Side-chain changes in an antibody Fv directed at a Stenotrophomonas DUF2635 protein

The target was a DUF2635 domain-containing protein from Stenotrophomonas, with the sequence: MNTAFLVPRKGLTVLQPRSAKNPTPVPLPAEGATVPLTSYWRRRLAVGDVVHSPPPKAAKTTITDKTGE

The starting binder was an antibody Fv of 228 residues: VH: QVQLQQSAAELARPGASVKMSCKASGYTFTNYDMHWIKQRPGQGLEWIGYIWPEDGESEYNQKFRDKTTLTADKSSSTAYMQLSSLTSEDSAVYYCARLQLTPNSFDYWGQGTLVTVSA VL: QAVVTQESALTTSPGETVTLTCRSSTGAITTGDYVNWVQEKPDHLFTGLIGGTSNRVPGVPARFSGSLIGDKAALTITGAQTEDEAIYFCALEYGSPWVFGGGTKLTVL

Predicted structure:
């Protein structure tokens, strides 16, 4: 299954599809998430409700990061 | 103009399989999902599944997952649905329908393929 | 599993405004459900009317409009005509499957 990291268009709430595991729809995070490129997401991409984005960088070290990365 | 032309009616016996077709014209076949919908006589509509003709990606209504196989042939702009292990419950009219991206609607439907399963 | 419920039958008269409704068993219908309205005329002639809750398919008469009213989706025919006598289905995208309502038989007398 092809996947993509997608973010909602600024100021828009875009729900994730319901499923047997997740029957209650939740918004796609404003910072984005990796999703499968199903019909649902292809259609939201096509109309511009979501867009491709580079994933957020991992935190440089959280802290705890006494290892000095 | 968009047209979806479906194959002729099928008469089958229980336990057999049938494969029907939906030939698309008037638009770019690989740019839209092709959906399949069942209508039993005097009853409403049941969504079966879709195929994305570009790469064959499909999703099925769980009720039909073990019954149905969706395929598409890009070179002939034709979508196919195969029904297996037929029973009298499979007697229905089956439609293909395009799901338009904007306004995100089932805008064009085929004329239907009647499947009759009789013992 | 979602059940989508519609009125089984409605009767109206030419020139009247009639509203058909569509309700989900799982809660309020929202714009994220991408509600579709489809018309079936005699001999299995299906055409799309509305997609994305309120967006009219090109070529569909302006008397057809889609909206949300409270927790339900609605199809309103403003100034019904005798040719609007048909069965009307709503569908919404519940998770990965689409779910159709049972259909409303509209009679125009």
């Amino acid at each position: 299954m092809n996947t993509a990291f997608l973010v909602p268009r600024k100021g828009l709430t875009v729900l994730q599809p319901r499923s047997a595991k997740n029957p209650t729809p939740v918004p796609l995070p404003a910072e984005g998430a990796t999703v499968p490129l199903t019909s649902y997401w292809r259609r939201r991409l096509a109309v511009g409700d979501v867009v491709h984005s580079p994933p957020p960088k991992a935190a440089k070290t959280t802290i705890t990061d006494k290892t000095g990365e | 103009q968009v047209q979806l032309q479906q194959s002729a009616a099928e008469l089958a016996r229980p336990g057999a399989s049938v494969k029907m077709s939906c030939k698309a014209s008037g638009y770019t076949f690989t740019n839209y999902d092709m959906h399949w919908i069942k209508q039993r006589p005097g009853q409403g509509l049941e969504w079966i599944g879709y195929i994305w003709p570009e790469d064959g990606e499909s999703e099925y209504n769980q009720k039909f997952r073990d019954k149905t196989t969706l395929t598409a042939d890009k070179s002939s702009s034709t979508a196919y649905m195969q029904l297996s292990s037929l029973t009298s419950e499979d007697s229905a009219v089956y439609y293909c329908a395009r799901l338009q991206l904007t306004p995100n609607s089932f805008d064009y439907w085929g004329q239907g393929t009647l499947v009759t399963v009789s013992a | 599993q979602a059940v989508v419920t519609q009125e089984s039958a409605l009767t109206t008269s030419p020139g009247e405004t009639v509203t058909l409704t569509c309700r989900s068993s799982t809660g309020a219908i929202t714009t994220g459900d991408y509600v579709n309205w489809v018309q079936e005329k005699p001999d299995h002639l299906f055409t799309g009317l509305i997609g994305g809750t309120s967006n009219r398919v090109p070529g569909v008469p302006a008397r057809f409009s889609g909206s949300l009213i409270g927790d339900k989706a609605a199809l309103t025919i403003t100034g019904a005509q005798t040719e609007d006598e048909a069965i009307y289905f709503c569908a919404l995208e519940y998770g990965s499957p689409w779910v159709f309502g049972g259909g409303t038989k509209l009679t125009v007398l």

Binder residues carry the prefix H: or L: for the heavy or light chain, and target residues have none. Numbering is sequential along each chain and follows no antibody scheme. All structures and binding outcomes were computed, and none was measured.

The site comprised a helical stretch of the target, including S39, Y40, R42, R43, R44, A46 and V47, and loop residues such as L15, P17, R18, S19 and P25. In the starting model, the heavy chain mainly faced S39, R42 and R43, while the light chain reached from R18 to Y40, R43 and R44. Each variant was made from the running best, initially the starting design, and compared with it.

The first variant, L:Y94W, seemed to have about the same predicted affinity as the running best. The tyrosine in CDR-L3 lay against R18, and so did the tryptophan. Either aromatic ring can offer a flat face to an arginine, which may explain why the exchange mattered little. The change was not kept.

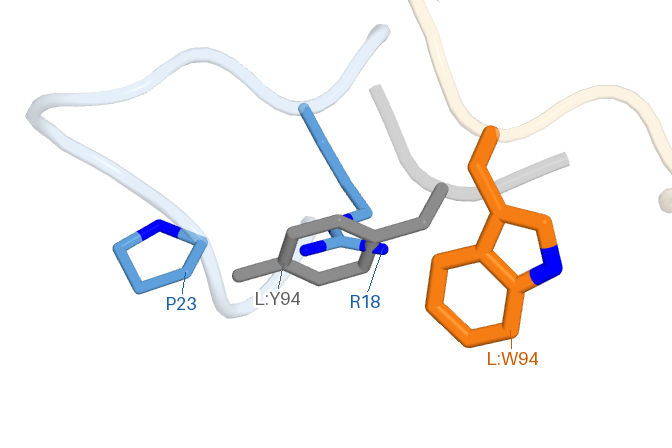
L:Y94W beside target R18 and P23, with the old side chain in gray, the new one in orange and target residues in blue. These views use one predicted model apiece and draw its polar contacts as dashes; the description keeps to bonds found in a majority of the models.

For L:Y94R, the finding was that predicted binding held steady. The arginine gave up the packing against R18 and only grazed L15 and P25, and the salt bridge from L:D33 to R18 disappeared. The contacts did not explain why these losses were tolerated. The starting design remained the running best.

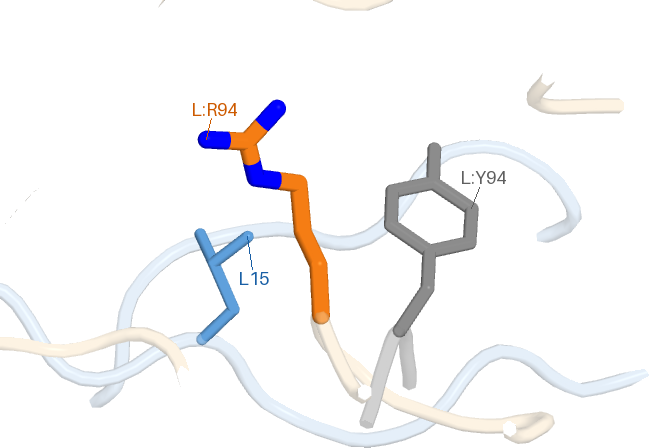
L:Y94R near target L15, with the old binder laid onto the new pose.

The binder bearing H:N104D was predicted to hold the target better than the running best. In CDR-H3, the asparagine had packed against R43 and hydrogen-bonded to it. Aspartate, similar in size but negatively charged, kept the packing and formed salt bridges with R43 and R44, while L:Y34 gained contact with Y40. The charge suited these arginines, although the gain could also have come from removing the asparagine or from the adjustment nearby. The change was carried forward.

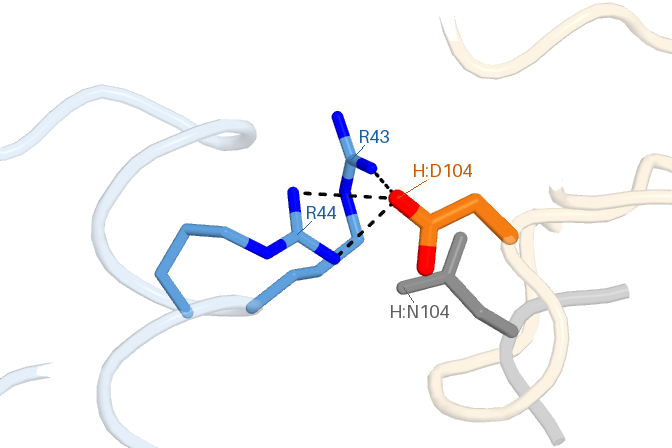
H:N104D with target R43 and R44.

When L:G32Y was examined, modelled binding was essentially unaffected. The glycine in CDR-L1 had scarcely reached L15, whereas the tyrosine rested against T13 and L15. At the same time, L:Y34 lost its packing against Y40, so one contact may have been traded for another. Glycine was retained.

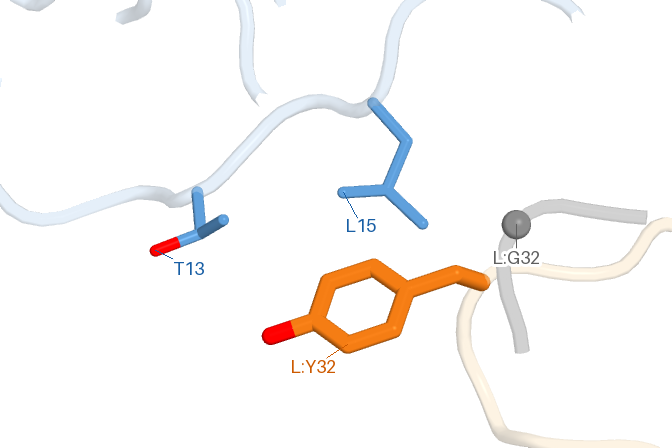
L:G32Y with target T13 and L15.

Predicted binding by the variant combining H:D33E and H:Y50W trailed that of the running best. In CDR-H1, the longer glutamate kept a hydrogen bond to S39 and packed against it, but lost the aspartate's salt bridge to R42, which paired with H:D55 instead. In CDR-H2, tryptophan lay against T38 and S39 without the tyrosine's hydrogen bond to the S39 backbone. A poorer polar fit was a plausible cause, but this variant could not assign it to either change. Both were discarded.

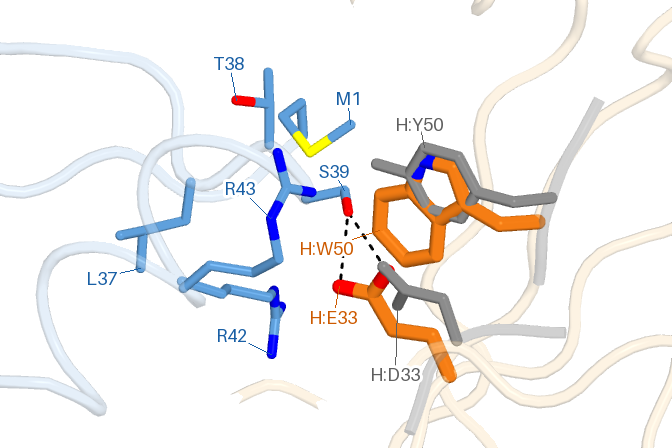
H:Y50W and H:D33E with target M1, L37, T38, S39, R42 and R43.

Set against the running best, H:Y50W with H:E59D was computed to be about equivalent. The tryptophan again lacked the backbone hydrogen bond, packing against M1, T38 and S39, and the shortened acid in CDR-H2 moved from T38 to M1. R42 once more exchanged H:D33 for H:D55 and also gained packing from H:E57. Since the same polar bonds were lost here without evident cost, their loss alone did not explain the preceding result. Either H:D33E had been unfavorable or the new contacts compensated here. Neither change was kept.

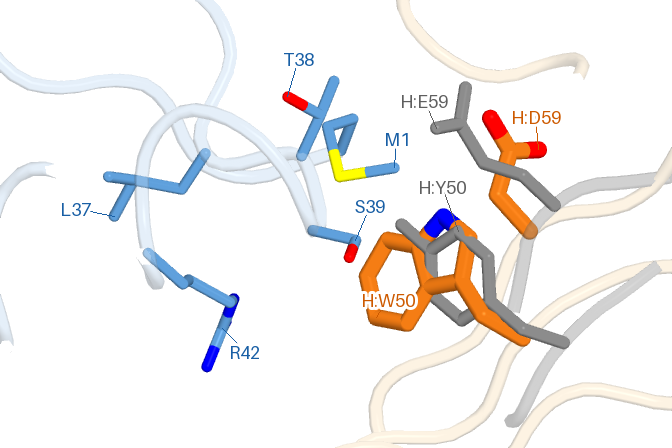
H:Y50W and H:E59D with target M1, L37, T38, S39 and R42.

The H:D104G variant appeared to match the running best in predicted affinity. Glycine abolished the salt bridges from this position to R43 and R44, leaving only a faint contact with R43, and H:L101 also lost its packing against R43. The contacts did not account for this tolerance, which argued against crediting the aspartate's earlier gain simply to charge. H:D104 stayed in place.

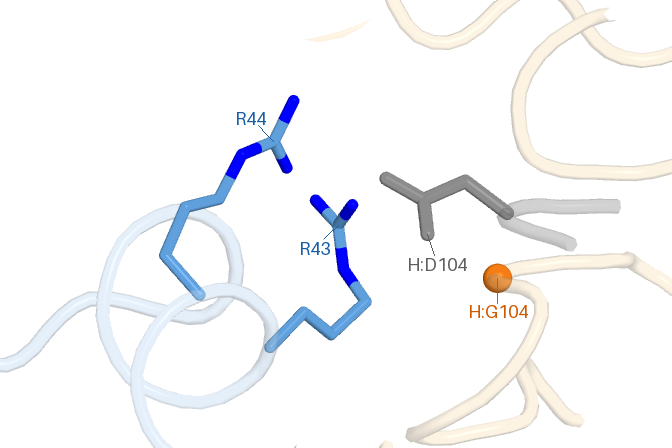
H:D104G with target R43 and R44.

The result for H:Y50R was that predicted binding deteriorated sharply. Arginine still lay against S39, but it lost the backbone hydrogen bond and brought a positive charge close to R42. Tryptophan had also lacked that bond and was tolerated in one combination, so charge repulsion, perhaps with the loss of the aromatic ring, was the likelier cause. Tyrosine was retained.

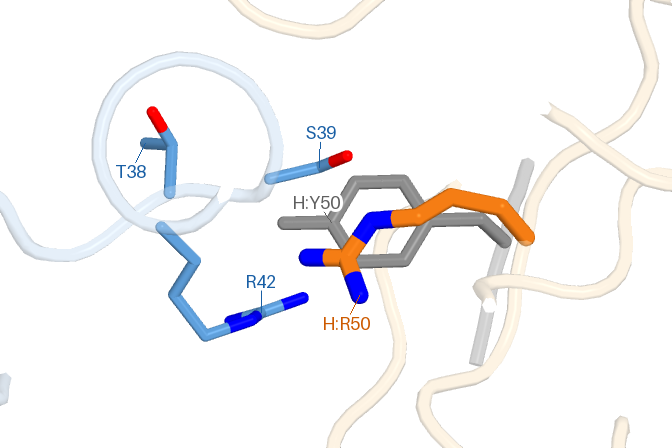
H:Y50R with target T38, S39 and R42.

The binder carrying H:L101V and L:Y94W was expected to bind more tightly than the running best. In CDR-H3, the shorter, branched valine stayed against R43 and exchanged A46 for V47, another nonpolar partner. In CDR-L3, the tyrosine had by now been lying against R18 and S19, and the tryptophan covered R18 and P23. L:Y94W alone had been neutral in the starting design, which suggested a role for the valine or the combination, but the valine was not tested separately. Both changes were carried forward.

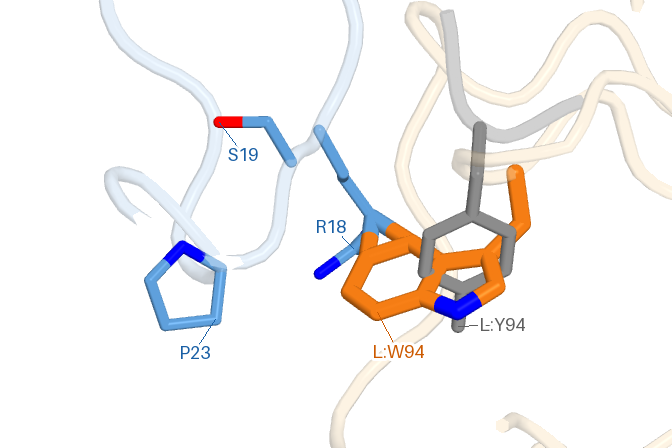
L:Y94W with target R18, S19 and P23.

Next, H:W52Y, L:Y34F and L:G95N were examined together, and computed binding was little affected. The smaller ring at H:52, in CDR-H2, still lay against R42. Phenylalanine in CDR-L1 kept the packing against Y40 and R44 but, lacking a hydroxyl, lost the hydrogen bond to R44. In CDR-L3, where glycine had only brushed R18, asparagine contacted P17 and S19 and made a backbone-to-backbone hydrogen bond with R18. These effects may have been small or may have cancelled, and the variant was set aside.

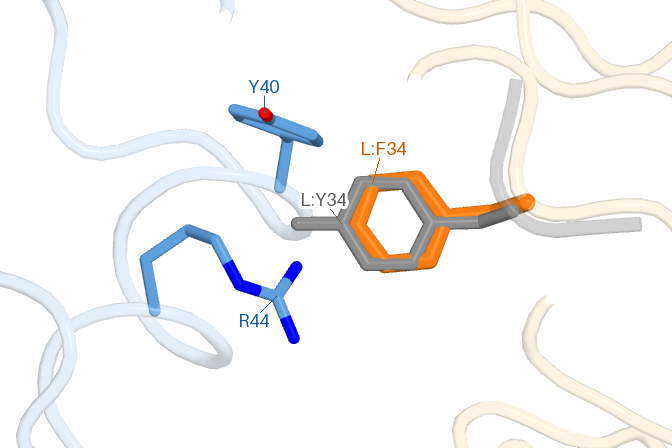
L:Y34F with target Y40 and R44.

Modelled binding by the L:Y34L variant resembled that of the running best. Leucine preserved the contact with Y40 but neither packed against R44 nor hydrogen-bonded to it. Hydrophobic contact with Y40 therefore seemed sufficient at this position. The tyrosine remained.

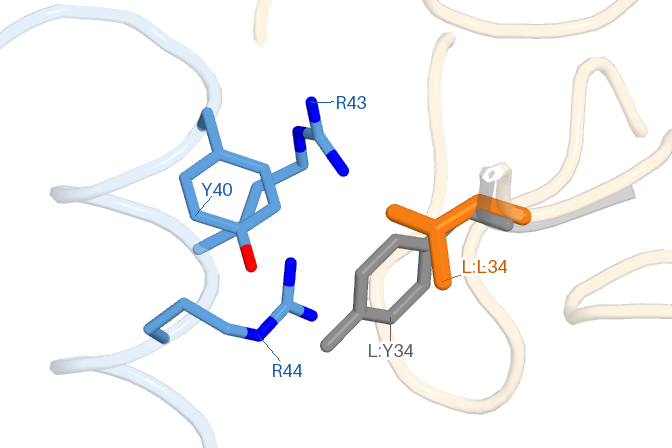
L:Y34L with target Y40, R43 and R44.

For L:G95N alone, comparison with the running best gave a roughly equivalent prediction. The asparagine replaced a marginal contact with R18 by packing against S19, this time without the backbone hydrogen bond. Touching this small polar residue apparently added little, and the change was not adopted.

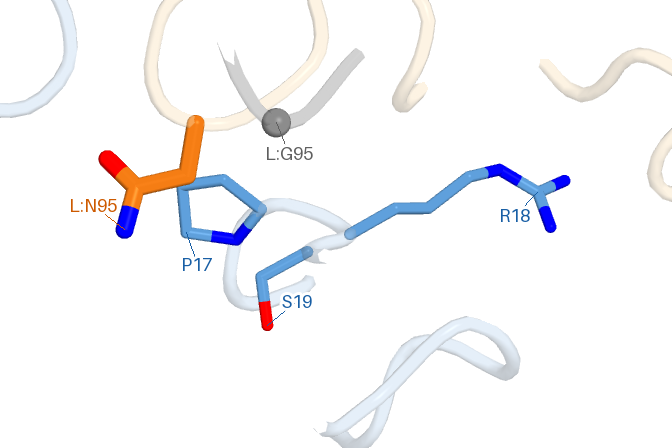
L:G95N with target P17, R18 and S19.

The variant with H:L99I and L:G95S had a lower predicted affinity than the running best. Leucine in CDR-H3 had packed against R43, whereas isoleucine, which branches closer to the backbone, hardly reached it. Serine exchanged the glycine's slight contact with R18 for packing against S19, and H:D33 gained packing against S39. Weaker support for R43 was a reasonable explanation, although a cost from the serine could not be excluded. Both changes were dropped.

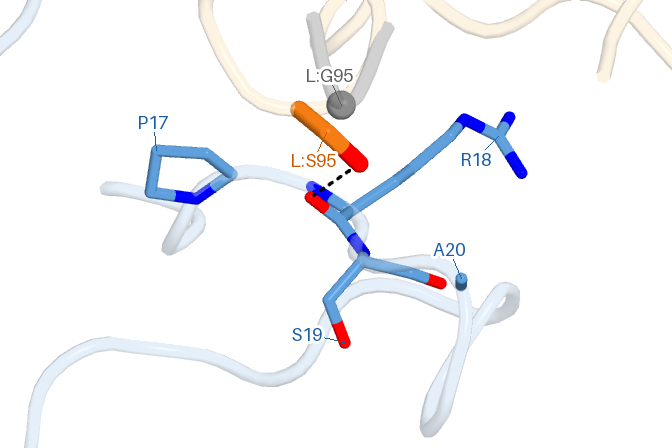
L:G95S with target P17, R18, S19 and A20.

The conclusion for H:W52Y with L:G95N was that predicted binding held level. Tyrosine took over the tryptophan's contact with R42, while the asparagine lay against S19 and again formed the backbone hydrogen bond with R18. Even with L:Y34 intact, this added bond brought no evident benefit, and the running best was unchanged.

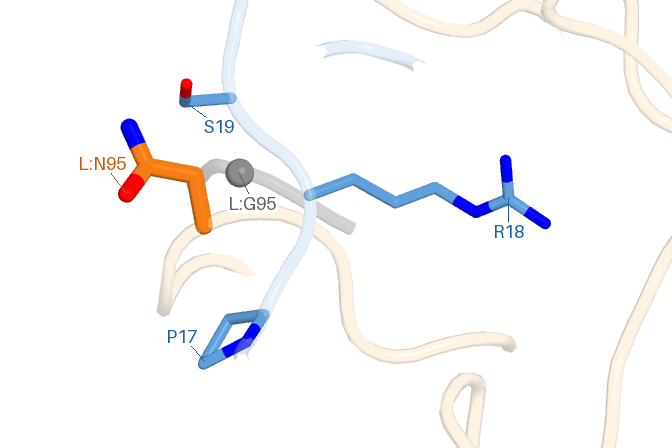
L:G95N beside target P17, R18 and S19.

The binder bearing H:W52Y, H:V101E and L:G32I was predicted to adhere better than the running best. Tyrosine maintained the packing against R42. Glutamate kept the valine's contacts with R43 and V47 and added A46, without forming a salt bridge. Where glycine had only skimmed L15, isoleucine packed against L15, P17, R18, P25 and Y40. Its branched hydrocarbon seemed well suited to this largely nonpolar patch, though the variant did not separate the three changes. All were carried forward.

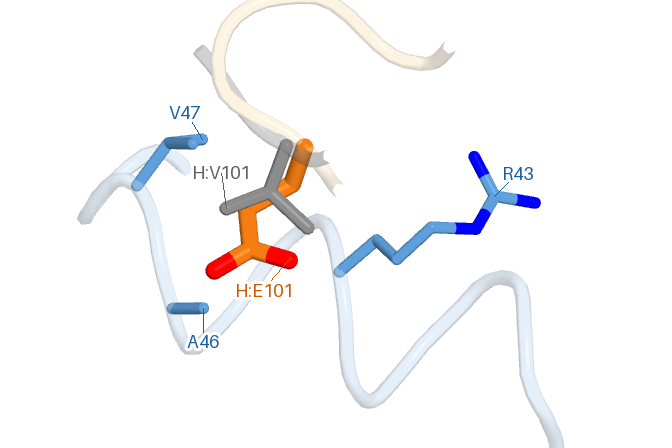
H:V101E with target R43, A46 and V47.

When the reversion H:E101V was examined, predicted binding was about the same. Valine lost the contact with A46 but kept R43 and V47, so the glutamate was apparently unnecessary for the preceding gain. Because H:W52Y had appeared earlier only in neutral variants, L:G32I was the most probable source, although it was never tested alone. The glutamate was retained.

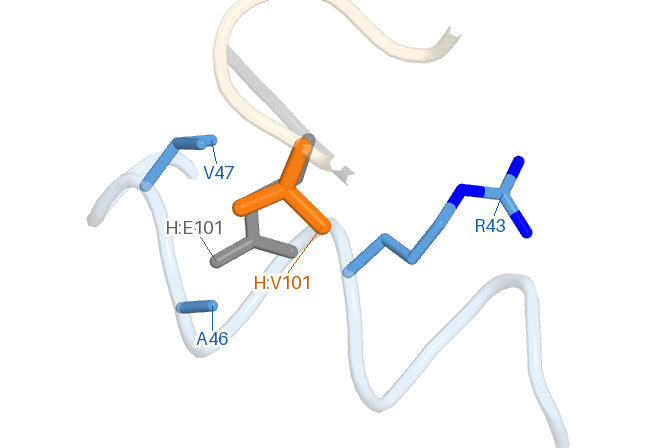
H:E101V with target R43, A46 and V47.

The best design overall carried H:W52Y, H:L101E, H:N104D, L:G32I and L:Y94W. It was predicted to bind far better than the starting design, and its interface was modelled with confidence. Its sequence was: VH: QVQLQQSAAELARPGASVKMSCKASGYTFTNYDMHWIKQRPGQGLEWIGYIYPEDGESEYNQKFRDKTTLTADKSSSTAYMQLSSLTSEDSAVYYCARLQETPDSFDYWGQGTLVTVSA VL: QAVVTQESALTTSPGETVTLTCRSSTGAITTIDYVNWVQEKPDHLFTGLIGGTSNRVPGVPARFSGSLIGDKAALTITGAQTEDEAIYFCALEWGSPWVFGGGTKLTVL

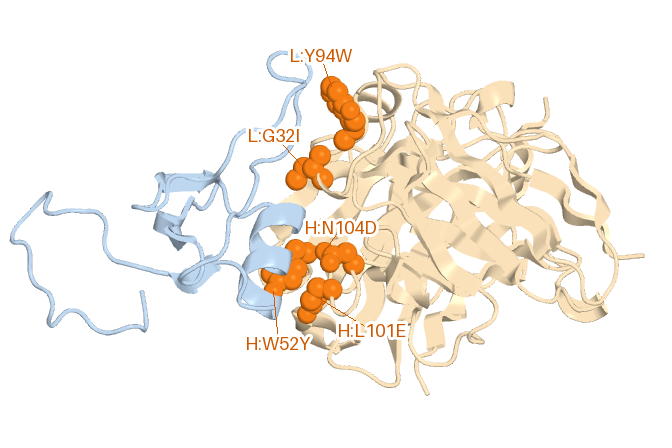
The final complex, with the target in pale blue, the binder in pale orange and side chains that differ from the start as orange spheres.

Taken together, the predictions favored a binder that met the target's arginines with acidic side chains and close packing. In the final model, H:D33 and H:E57 paired with R42, H:D104 with R43 and R44, L:E93 with R43, and L:D33 with R18. Aromatic rings at H:52 and L:94 lay against R42 and R18 respectively, and either tyrosine or tryptophan served. The predictions also favored keeping tyrosine at H:50 against S39 and leucine at H:99 against R43. At L:32 they appeared to prefer isoleucine, which spanned the patch between the target's loop and Y40, to tyrosine, which reached toward T13.

Other positions were more permissive. H:101 accepted valine or glutamate, H:104 accepted glycine as well as aspartate, and L:34 accepted leucine against Y40, while extra contacts from L:95 brought no predicted gain. The clearest thing to avoid was a positive charge at H:50, close to R42. With less certainty, since each came paired with another change, the predictions also disfavored lengthening the acid at H:33 and placing isoleucine at H:99.